# Tuning a nanobody against a Bacteroidota phage protein

The starting design was a 123-residue nanobody, set with its CDR2 and CDR3 loops against a largely helical surface of a phage protein from Bacteroidota.

Target sequence: MKSNTKIKLEDAINNAEHYIEQMLLMDDKKLSKHLILFRIQMEMAYKQKNFEAYELLYEYEKQVFTAIIRKDKTLMSMKGKGD

Starting nanobody sequence: QVQLQESGGGLVQAGGSLRLSCAASERISDNYAIGWFRQAPGREREFLAQITWELGLIYYAESVKDRTTISRDNAKNTVYLEMNNLNADDTGIYFCAASRSWVTTRPSDYDYWGQGTQVTVSS

Predicted complex (target, then binder):
């Protein structure tokens, strides 16, 4: 039986690069807000025993971390000239 | 407290489109999601779509995702629902509702509800 949460997870994975690209354009304060909101929602889902929602939210949190890592690598590449 | 008010309902011909608005009485908190539901006569409320307020993450019910668009305008404290290719089964009262829990299709998880707007699809 397919659930709405399973369909949503497939959509999140398939659209991950688009979402990550949008996050690369955000400043650090906005990225931190995204991370905080996902963690709050994961805690609520866990307390509600809504583990399908937890899995989806965890996928989004991973995408935020991926964006943060890519931003840090870009910054390090730009600084690599000895500044 | 946030109060929600739907608008944009009415009589629509089969094959046509609807565009509904859900206006909030005050700024929607960053941790909220806004969902749209509908209720046909004699039926339970049916989840259609949800958008998270701050992040703009969108979820659609599988049955309507190919013809439905949800969006938001943060400056106007408003969420929109567009649905195309309407048929008689789309007749019902359409509600917007707010939840602090994301990724939920259950009406019982929504804390605040609008009064609803009637959409009637004629042949």
């Amino acid at each position: 039986m397919k659930s709405n949460t399973k369909i949503k997870l497939e959509d999140a994975i398939n659209n991950a690069e688009h979402y990550i690209e949008q996050m690369l354009l955000m400043d650090d304060k906005k990225l931190s807000k995204h991370l905080i909101l996902f963690r709050i929602q994961m805690e609520m889902a866990y307390k509600q025993k809504n583990f399908e929602a937890y899995e989806l939210l965890y996928e989004y949190e991973k995408q935020v971390f991926t964006a943060i890592i890519r931003k840090d690598k870009t910054l390090m590449s730009m600084k690599g000239k000895g500044d | 407290q946030v109060q929600l008010q739907e608008s944009g309902g009415g009589l629509v011909q089969a094959g046509g489109s609807l565009r509904l608005s859900c206006a909030a009485s005050e700024r929607i908190s960053d941790n909220y999601a806004i969902g749209w539901f509908r209720q046909a006569p004699g039926r339970e409320r049916e989840f259609l779509a949800q958008i998270t307020w701050e992040l703009g993450l969108i979820y659609y019910a599988e049955s309507v995702k190919d013809r439905t668009t949800i969006s938001r305008d943060n400056a106007k404290n408003t969420v929109y629902l567009e649905m195309n290719n309407l048929n008689a089964d789309d007749t019902g009262i359409y509600f917007c509702a707010a939840s602090r829990s994301w990724v939920t299709t259950r009406p019982s998880d929504y804390d605040y509800w609008g009064q609803g707007t009637q959409v009637t699809v004629s042949s």

All structures and binding effects described here are computed estimates, not measurements. Numbering is sequential along each chain.

In CDR3, Trp102 lay against target Leu37, Phe38, Gln41 and Leu57, and Val103 against target Ala53, Leu56 and Leu57. The backbones of Arg100 and Trp102 hydrogen-bonded to target Gln41, and Ser101 bonded to target Gln48. CDR2 contributed packing through Leu55, Leu57 and Tyr59. Binder Asp30 and Lys65 formed salt bridges with target Lys33 and Asp11, respectively.

Each variant was built from, and compared with, the working design, meaning the best one so far.

## Leu57→Ile

With Leu57→Ile in the binder's CDR2, the complex was predicted to hold about as well as before. Leucine had touched target Tyr19, Phe38 and Tyr60, and isoleucine retained the latter two. An equally large hydrophobic side chain apparently served this aromatic patch despite branching differently. The working design kept leucine.

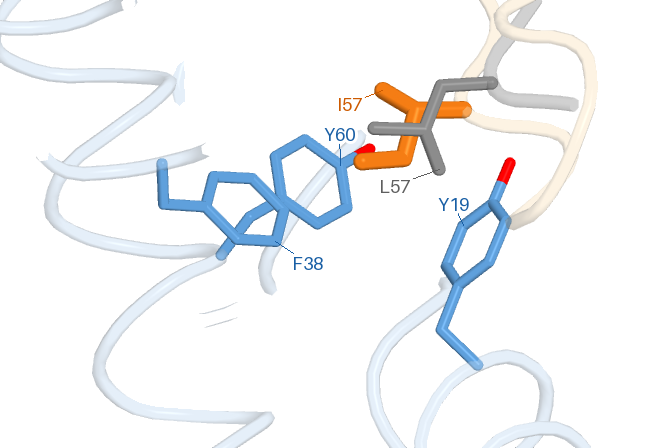
Leu57→Ile beside target Tyr19, Phe38 and Tyr60, with the old side chain gray, the new one orange and target residues blue. Each close-up shows one of several predicted models, with close polar atoms joined by dashes; the description keeps to bonds found in a majority of the models.

## Leu55→Asp and Leu57→Thr

The variant combining Leu55→Asp and Leu57→Thr lost much of its predicted affinity and was discarded. These CDR2 leucines had covered target His34, Phe38, Tyr19 and Tyr60, whereas the variant had no reliable placement. Polar groups probably suited those rings poorly, although the two mutations' effects could not be separated.

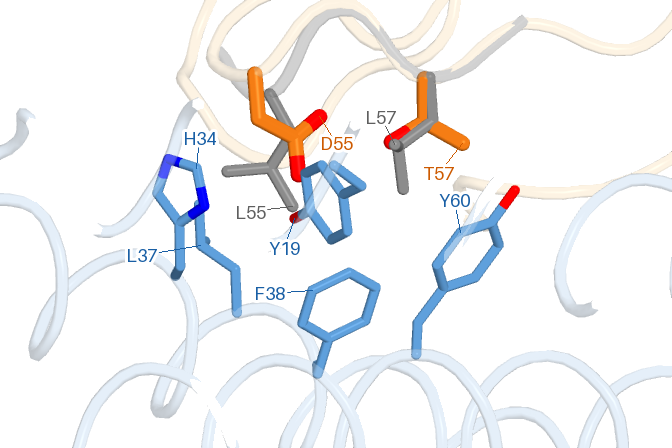
Leu55→Asp and Leu57→Thr overlaid on the earlier pose, near target Tyr19, His34, Phe38 and Tyr60.

## Glu54→Arg

The Glu54→Arg mutation compromised predicted affinity and was not kept. The CDR2 glutamate had only grazed target Lys30 and Lys33, and with arginine the binding geometry became uncertain. A positive charge may have been repelled by these lysines.

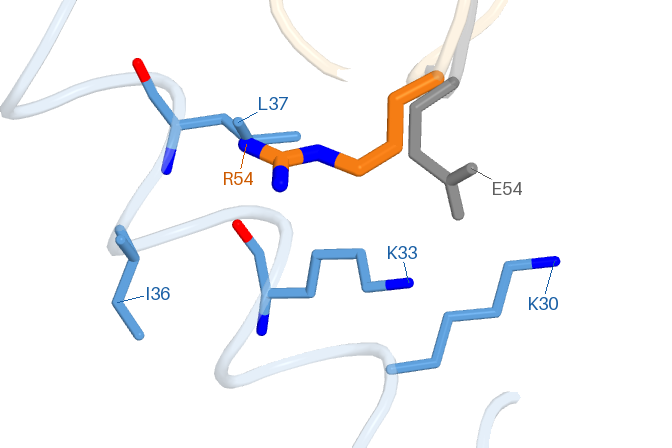
Glu54→Arg overlaid on the earlier pose, near target Lys30 and Lys33.

## Val103→Phe

Bearing Val103→Phe, the binder was predicted to bind more strongly. Phenylalanine preserved valine's contacts with target Ala53, Leu56 and Leu57, reached Tyr60, and added a backbone hydrogen bond to target Asn50. Elsewhere, binder Asp30 gained packing against target Lys33. The larger ring probably filled the hydrophobic site beneath CDR3 more completely. This variant became the working design.

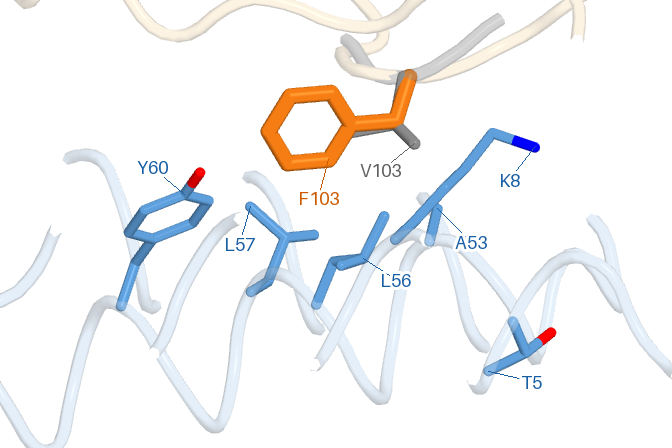
Val103→Phe among target Ala53, Leu56, Leu57 and Tyr60.

## Ile58→Pro and Asp109→Asn

Owing to Ile58→Pro and Asp109→Asn together, the modelled complex strengthened, and both were carried forward. In CDR2, isoleucine had made no consistent contact, while proline brushed target Tyr19; binder Leu55 lost its contact with that tyrosine. In CDR3, residue 109 only skimmed target Gln48 before and after. These contacts did not explain the gain. Proline may have stiffened its loop, but neither mutation was tested alone.

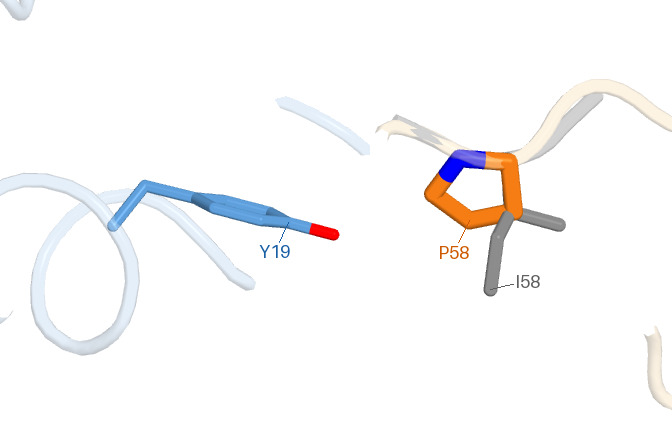
Ile58→Pro beside target Tyr19.

## Glu54→Asn

The Glu54→Asn variant lost predicted affinity, so glutamate stayed. In the working design, Glu54 now formed a salt bridge with target Lys30 and rested on His34. Asparagine kept the His34 contact and added a hydrogen bond there, but gave up the salt bridge. Together with the arginine result, this suggested that negative charge mattered here.

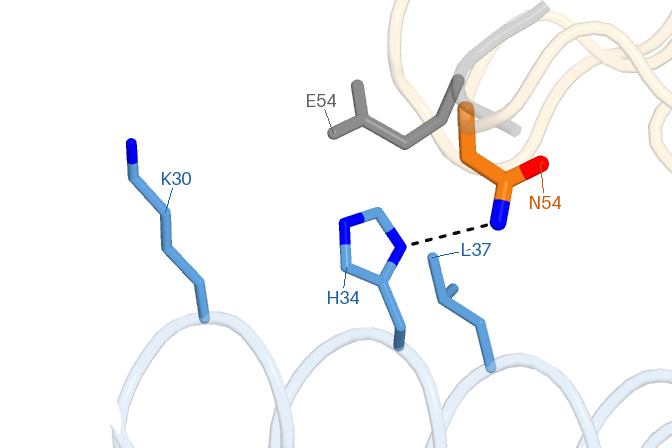
Glu54→Asn near target Lys30, His34 and Leu37.

## Phe103→Ala

The Phe103→Ala mutation severely compromised predicted affinity and was rejected. No dependable pose was found. A methyl group presumably could not replace the ring spanning target Ala53, Leu56, Leu57 and Tyr60.

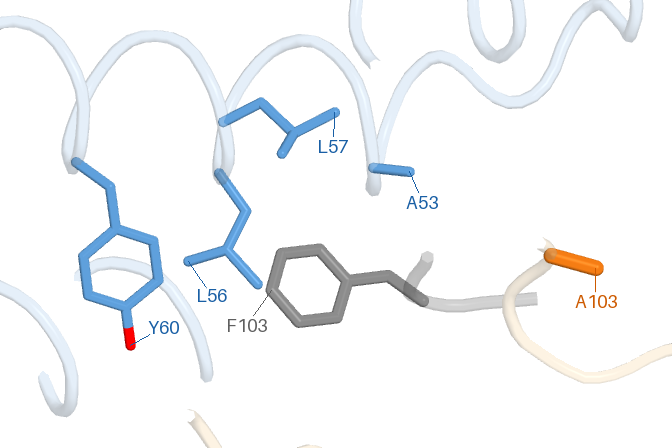
Phe103→Ala overlaid on the earlier pose, with target Ala53, Leu56, Leu57 and Tyr60.

## Phe103→Val

Bearing Phe103→Val, the binder was expected to bind far less strongly, and phenylalanine was retained. The reversion removed the ring that reached target Tyr60 and left the complex poorly defined. Valine had supported a pose in the starting design, so its effect may have depended on the mutations since adopted at binder positions 58 and 109.

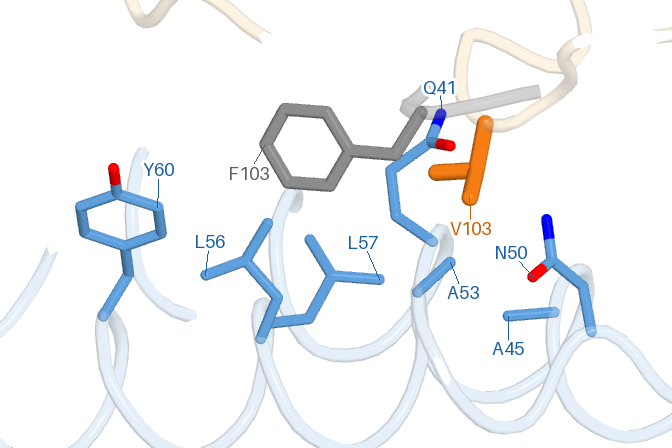
Phe103→Val overlaid on the earlier pose, near target Asn50, Ala53, Leu56, Leu57 and Tyr60.

## Pro58→Phe

Owing to Pro58→Phe, the predicted complex weakened greatly, and proline stayed. Phenylalanine exchanged a light touch on target Tyr19 for packing against Asn15, while framework Glu62 lost contact with target Asn4. The bulky ring, or the loss of proline's backbone constraint, may have shifted this edge of the interface.

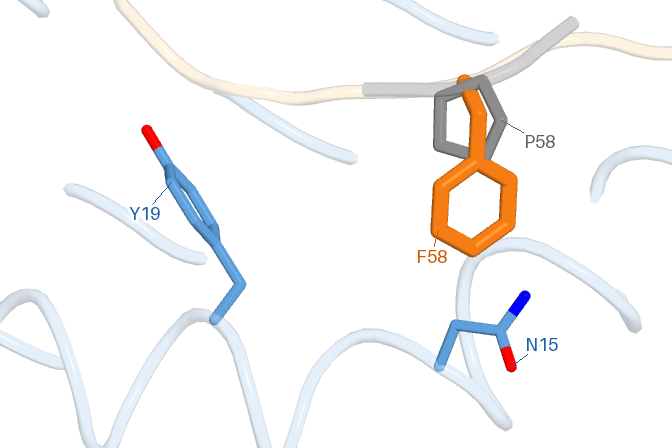
Pro58→Phe near target Asn15 and Tyr19.

## Leu57→Ala

The Leu57→Ala variant of the binder lost much of its predicted affinity and was set aside. Leucine had bridged target Tyr19, Phe38 and Tyr60; with alanine, the binder could not be placed with confidence. Since isoleucine had been tolerated, hydrophobic bulk seemed more important here than exact shape.

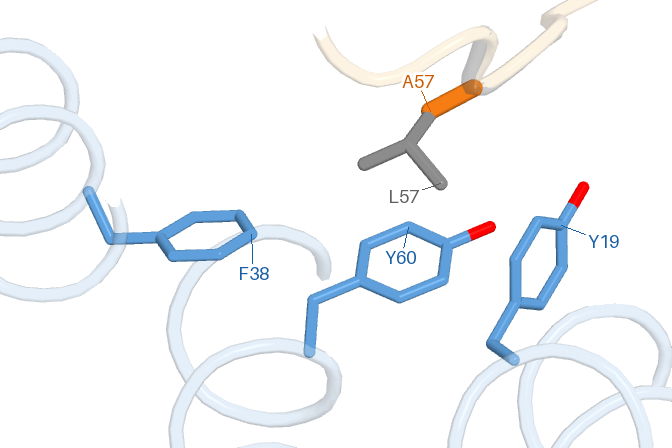
Leu57→Ala overlaid on the earlier pose, beside target Tyr19, Phe38 and Tyr60.

## Tyr59→Glu

The Tyr59→Glu mutation reduced predicted affinity and was not adopted. The CDR2 tyrosine had lain against target Lys8, Glu52 and Leu56, hydrogen-bonding to Glu52. Glutamate contacted only Lys8, forming a salt bridge. Binder Glu54 gained contact with target Leu37, but Glu62 lost target Asn4, and Phe103 lost its bond to target Asn50. The new ion pair apparently could not repay the loss of tyrosine's ring and hydroxyl.

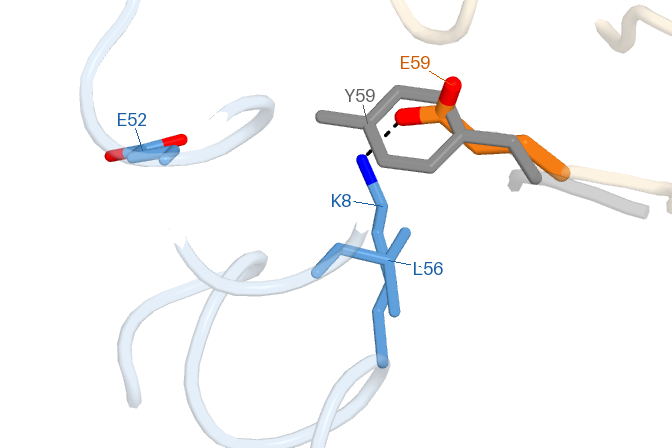
Tyr59→Glu among target Lys8, Glu52 and Leu56.

## Trp102→Ile

Bearing Trp102→Ile, the binder was predicted to bind much less strongly, so tryptophan remained. Its broad indole ring had covered target Leu37, Phe38, Gln41 and Leu57, whereas isoleucine gave no trustworthy arrangement. The smaller, β-branched side chain probably fitted this surface poorly.

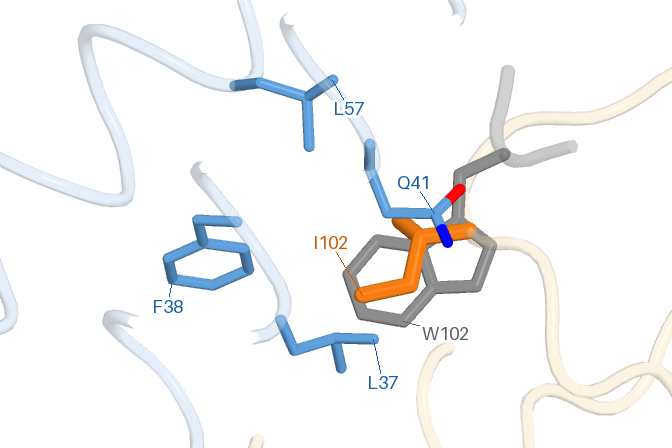
Trp102→Ile with target Leu37, Phe38, Gln41 and Leu57.

## Trp102→Phe and Phe103→Ala

Owing to Trp102→Phe and Phe103→Ala, the modelled complex weakened sharply, and neither was kept. Both CDR3 residues bordering target Leu57 shrank, and the pose became uncertain. Alanine at 103 had been very damaging alone, so this pair revealed little about phenylalanine at 102.

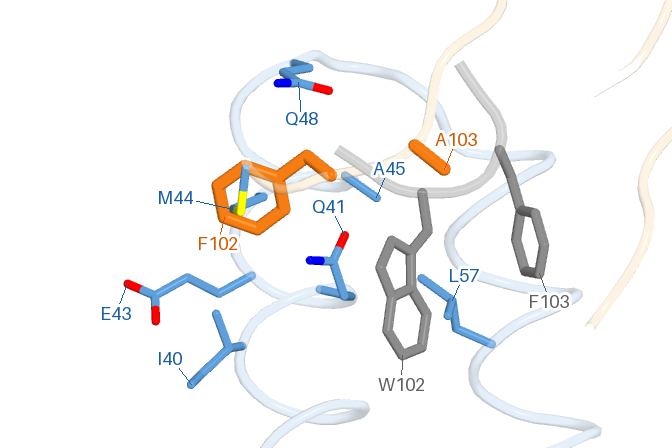
Trp102→Phe and Phe103→Ala overlaid on the earlier pose, near target Gln41, Met44, Gln48 and Leu57.

## Asn31→Asp

The Asn31→Asp variant gained predicted affinity and became the working design. Both side chains at this CDR1 position made only marginal contact with target Leu37 and Gln41, and neighboring Asp30 lost its salt bridge to target Lys33. The contacts did not account for the improvement, although added negative charge may have complemented the target's lysines at a distance.

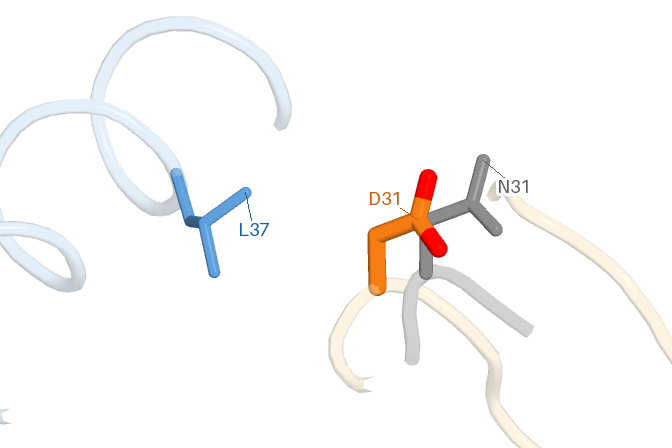
Asn31→Asp near target Leu37.

## Trp102→Leu

The Trp102→Leu mutation lowered predicted affinity and was dropped. Leucine preserved tryptophan's contacts with target Phe38, Gln41 and Leu57, including the backbone bond to Gln41. However, binder Leu57 lost contact with target Phe38, and Ser101 lost its bond to target Gln48. Leucine seemed to fit better than isoleucine had, but the larger indole may have helped seat both loops.

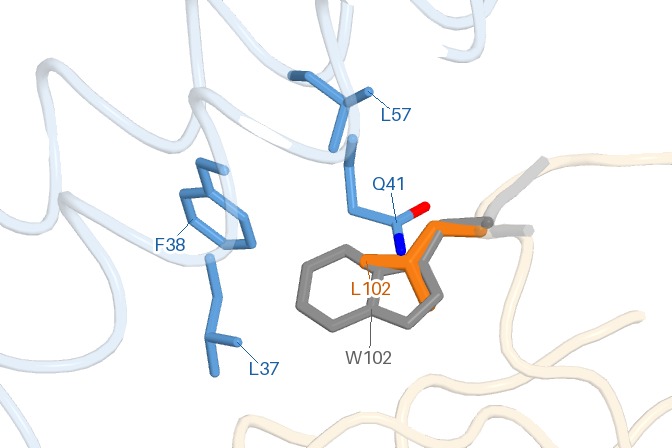
Trp102→Leu with target Leu37, Phe38, Gln41 and Leu57.

## Phe103→Tyr

Bearing Phe103→Tyr, the binder was expected to bind far less strongly, and the working design was unchanged. Tyrosine added only a hydroxyl, yet no convincing pose emerged. The site formed by target Ala53, Leu56, Leu57 and Tyr60 may have lacked room or a hydrogen-bonding partner for it.

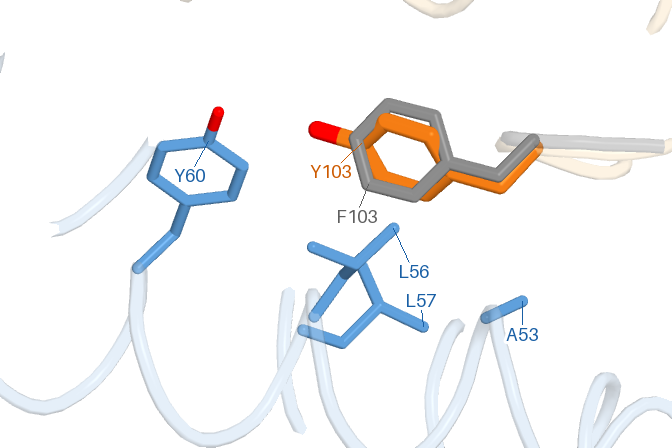
Phe103→Tyr overlaid on the earlier pose, among target Ala53, Leu56, Leu57 and Tyr60.

## Asp30→Glu

With Asp30→Glu, the predicted strength of the complex stayed about the same, and aspartate was retained. In CDR1, aspartate had only grazed target Lys30. The longer glutamate reached target Lys33 and Leu37 and formed a salt bridge with Lys33. Such a bridge may have added little because water competes for exposed charges.

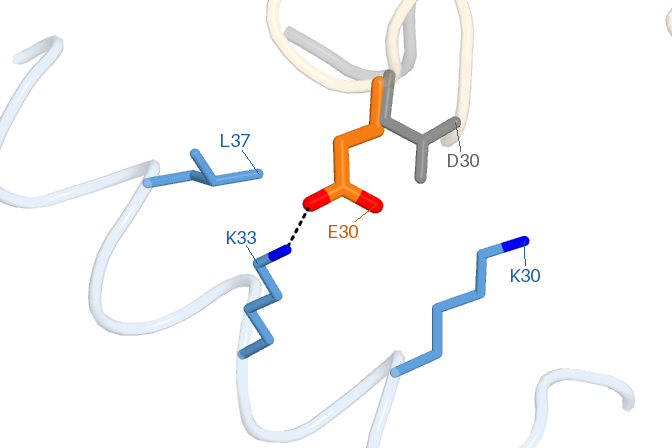
Asp30→Glu near target Lys30, Lys33 and Leu37.

## The resulting design

The best design carried Asn31→Asp, Ile58→Pro, Val103→Phe and Asp109→Asn. It was predicted to bind far better than the starting nanobody, with a confidently modelled interface.

Final sequence: QVQLQESGGGLVQAGGSLRLSCAASERISDDYAIGWFRQAPGREREFLAQITWELGLPYYAESVKDRTTISRDNAKNTVYLEMNNLNADDTGIYFCAASRSWFTTRPSNYDYWGQGTQVTVSS

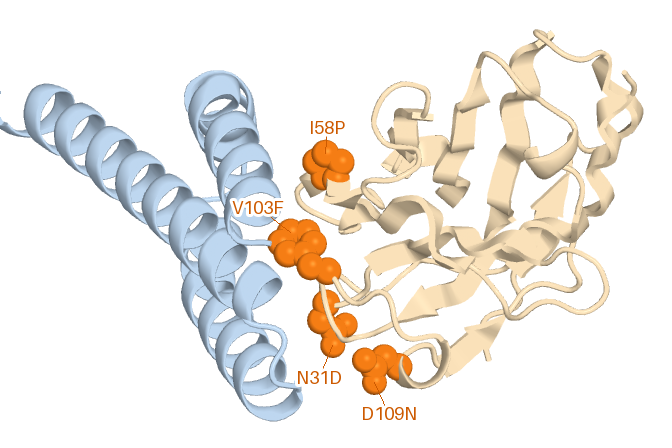
The whole final complex, with the target pale blue, the binder pale orange and side chains differing from the start shown as orange spheres.

## What the target wants from a binder

The predictions favored large hydrophobic side chains at the center. In CDR3, this meant tryptophan at 102, over target Phe38, Gln41 and Leu57, and phenylalanine at 103, against target Ala53, Leu56, Leu57 and Tyr60. In CDR2, leucine or isoleucine at 57 suited the target's aromatic patch. Binder Leu55, never mutated alone, extended the packing to target Met23, Met26, His34 and Phe38.

Around this core, the predictions favored glutamate at 54 facing target Lys30, tyrosine at 59 bonding to target Glu52, and aspartate at 31. Proline at 58 and asparagine at 109 were favored as a pair. The final model also showed CDR3 hydrogen bonds to target Gln41, Gln48 and Asn50, and salt bridges from framework Glu62 and Lys65 to target Lys8 and Asp11, respectively.

The predictions argued against shrinking binder residues 57, 102 or 103, making both CDR2 leucines polar, adding a hydroxyl at 103, placing phenylalanine at 58, or removing the negative charge at 54. New salt bridges at 30 and 59 brought no predicted gain, and were no substitute for close hydrophobic fit.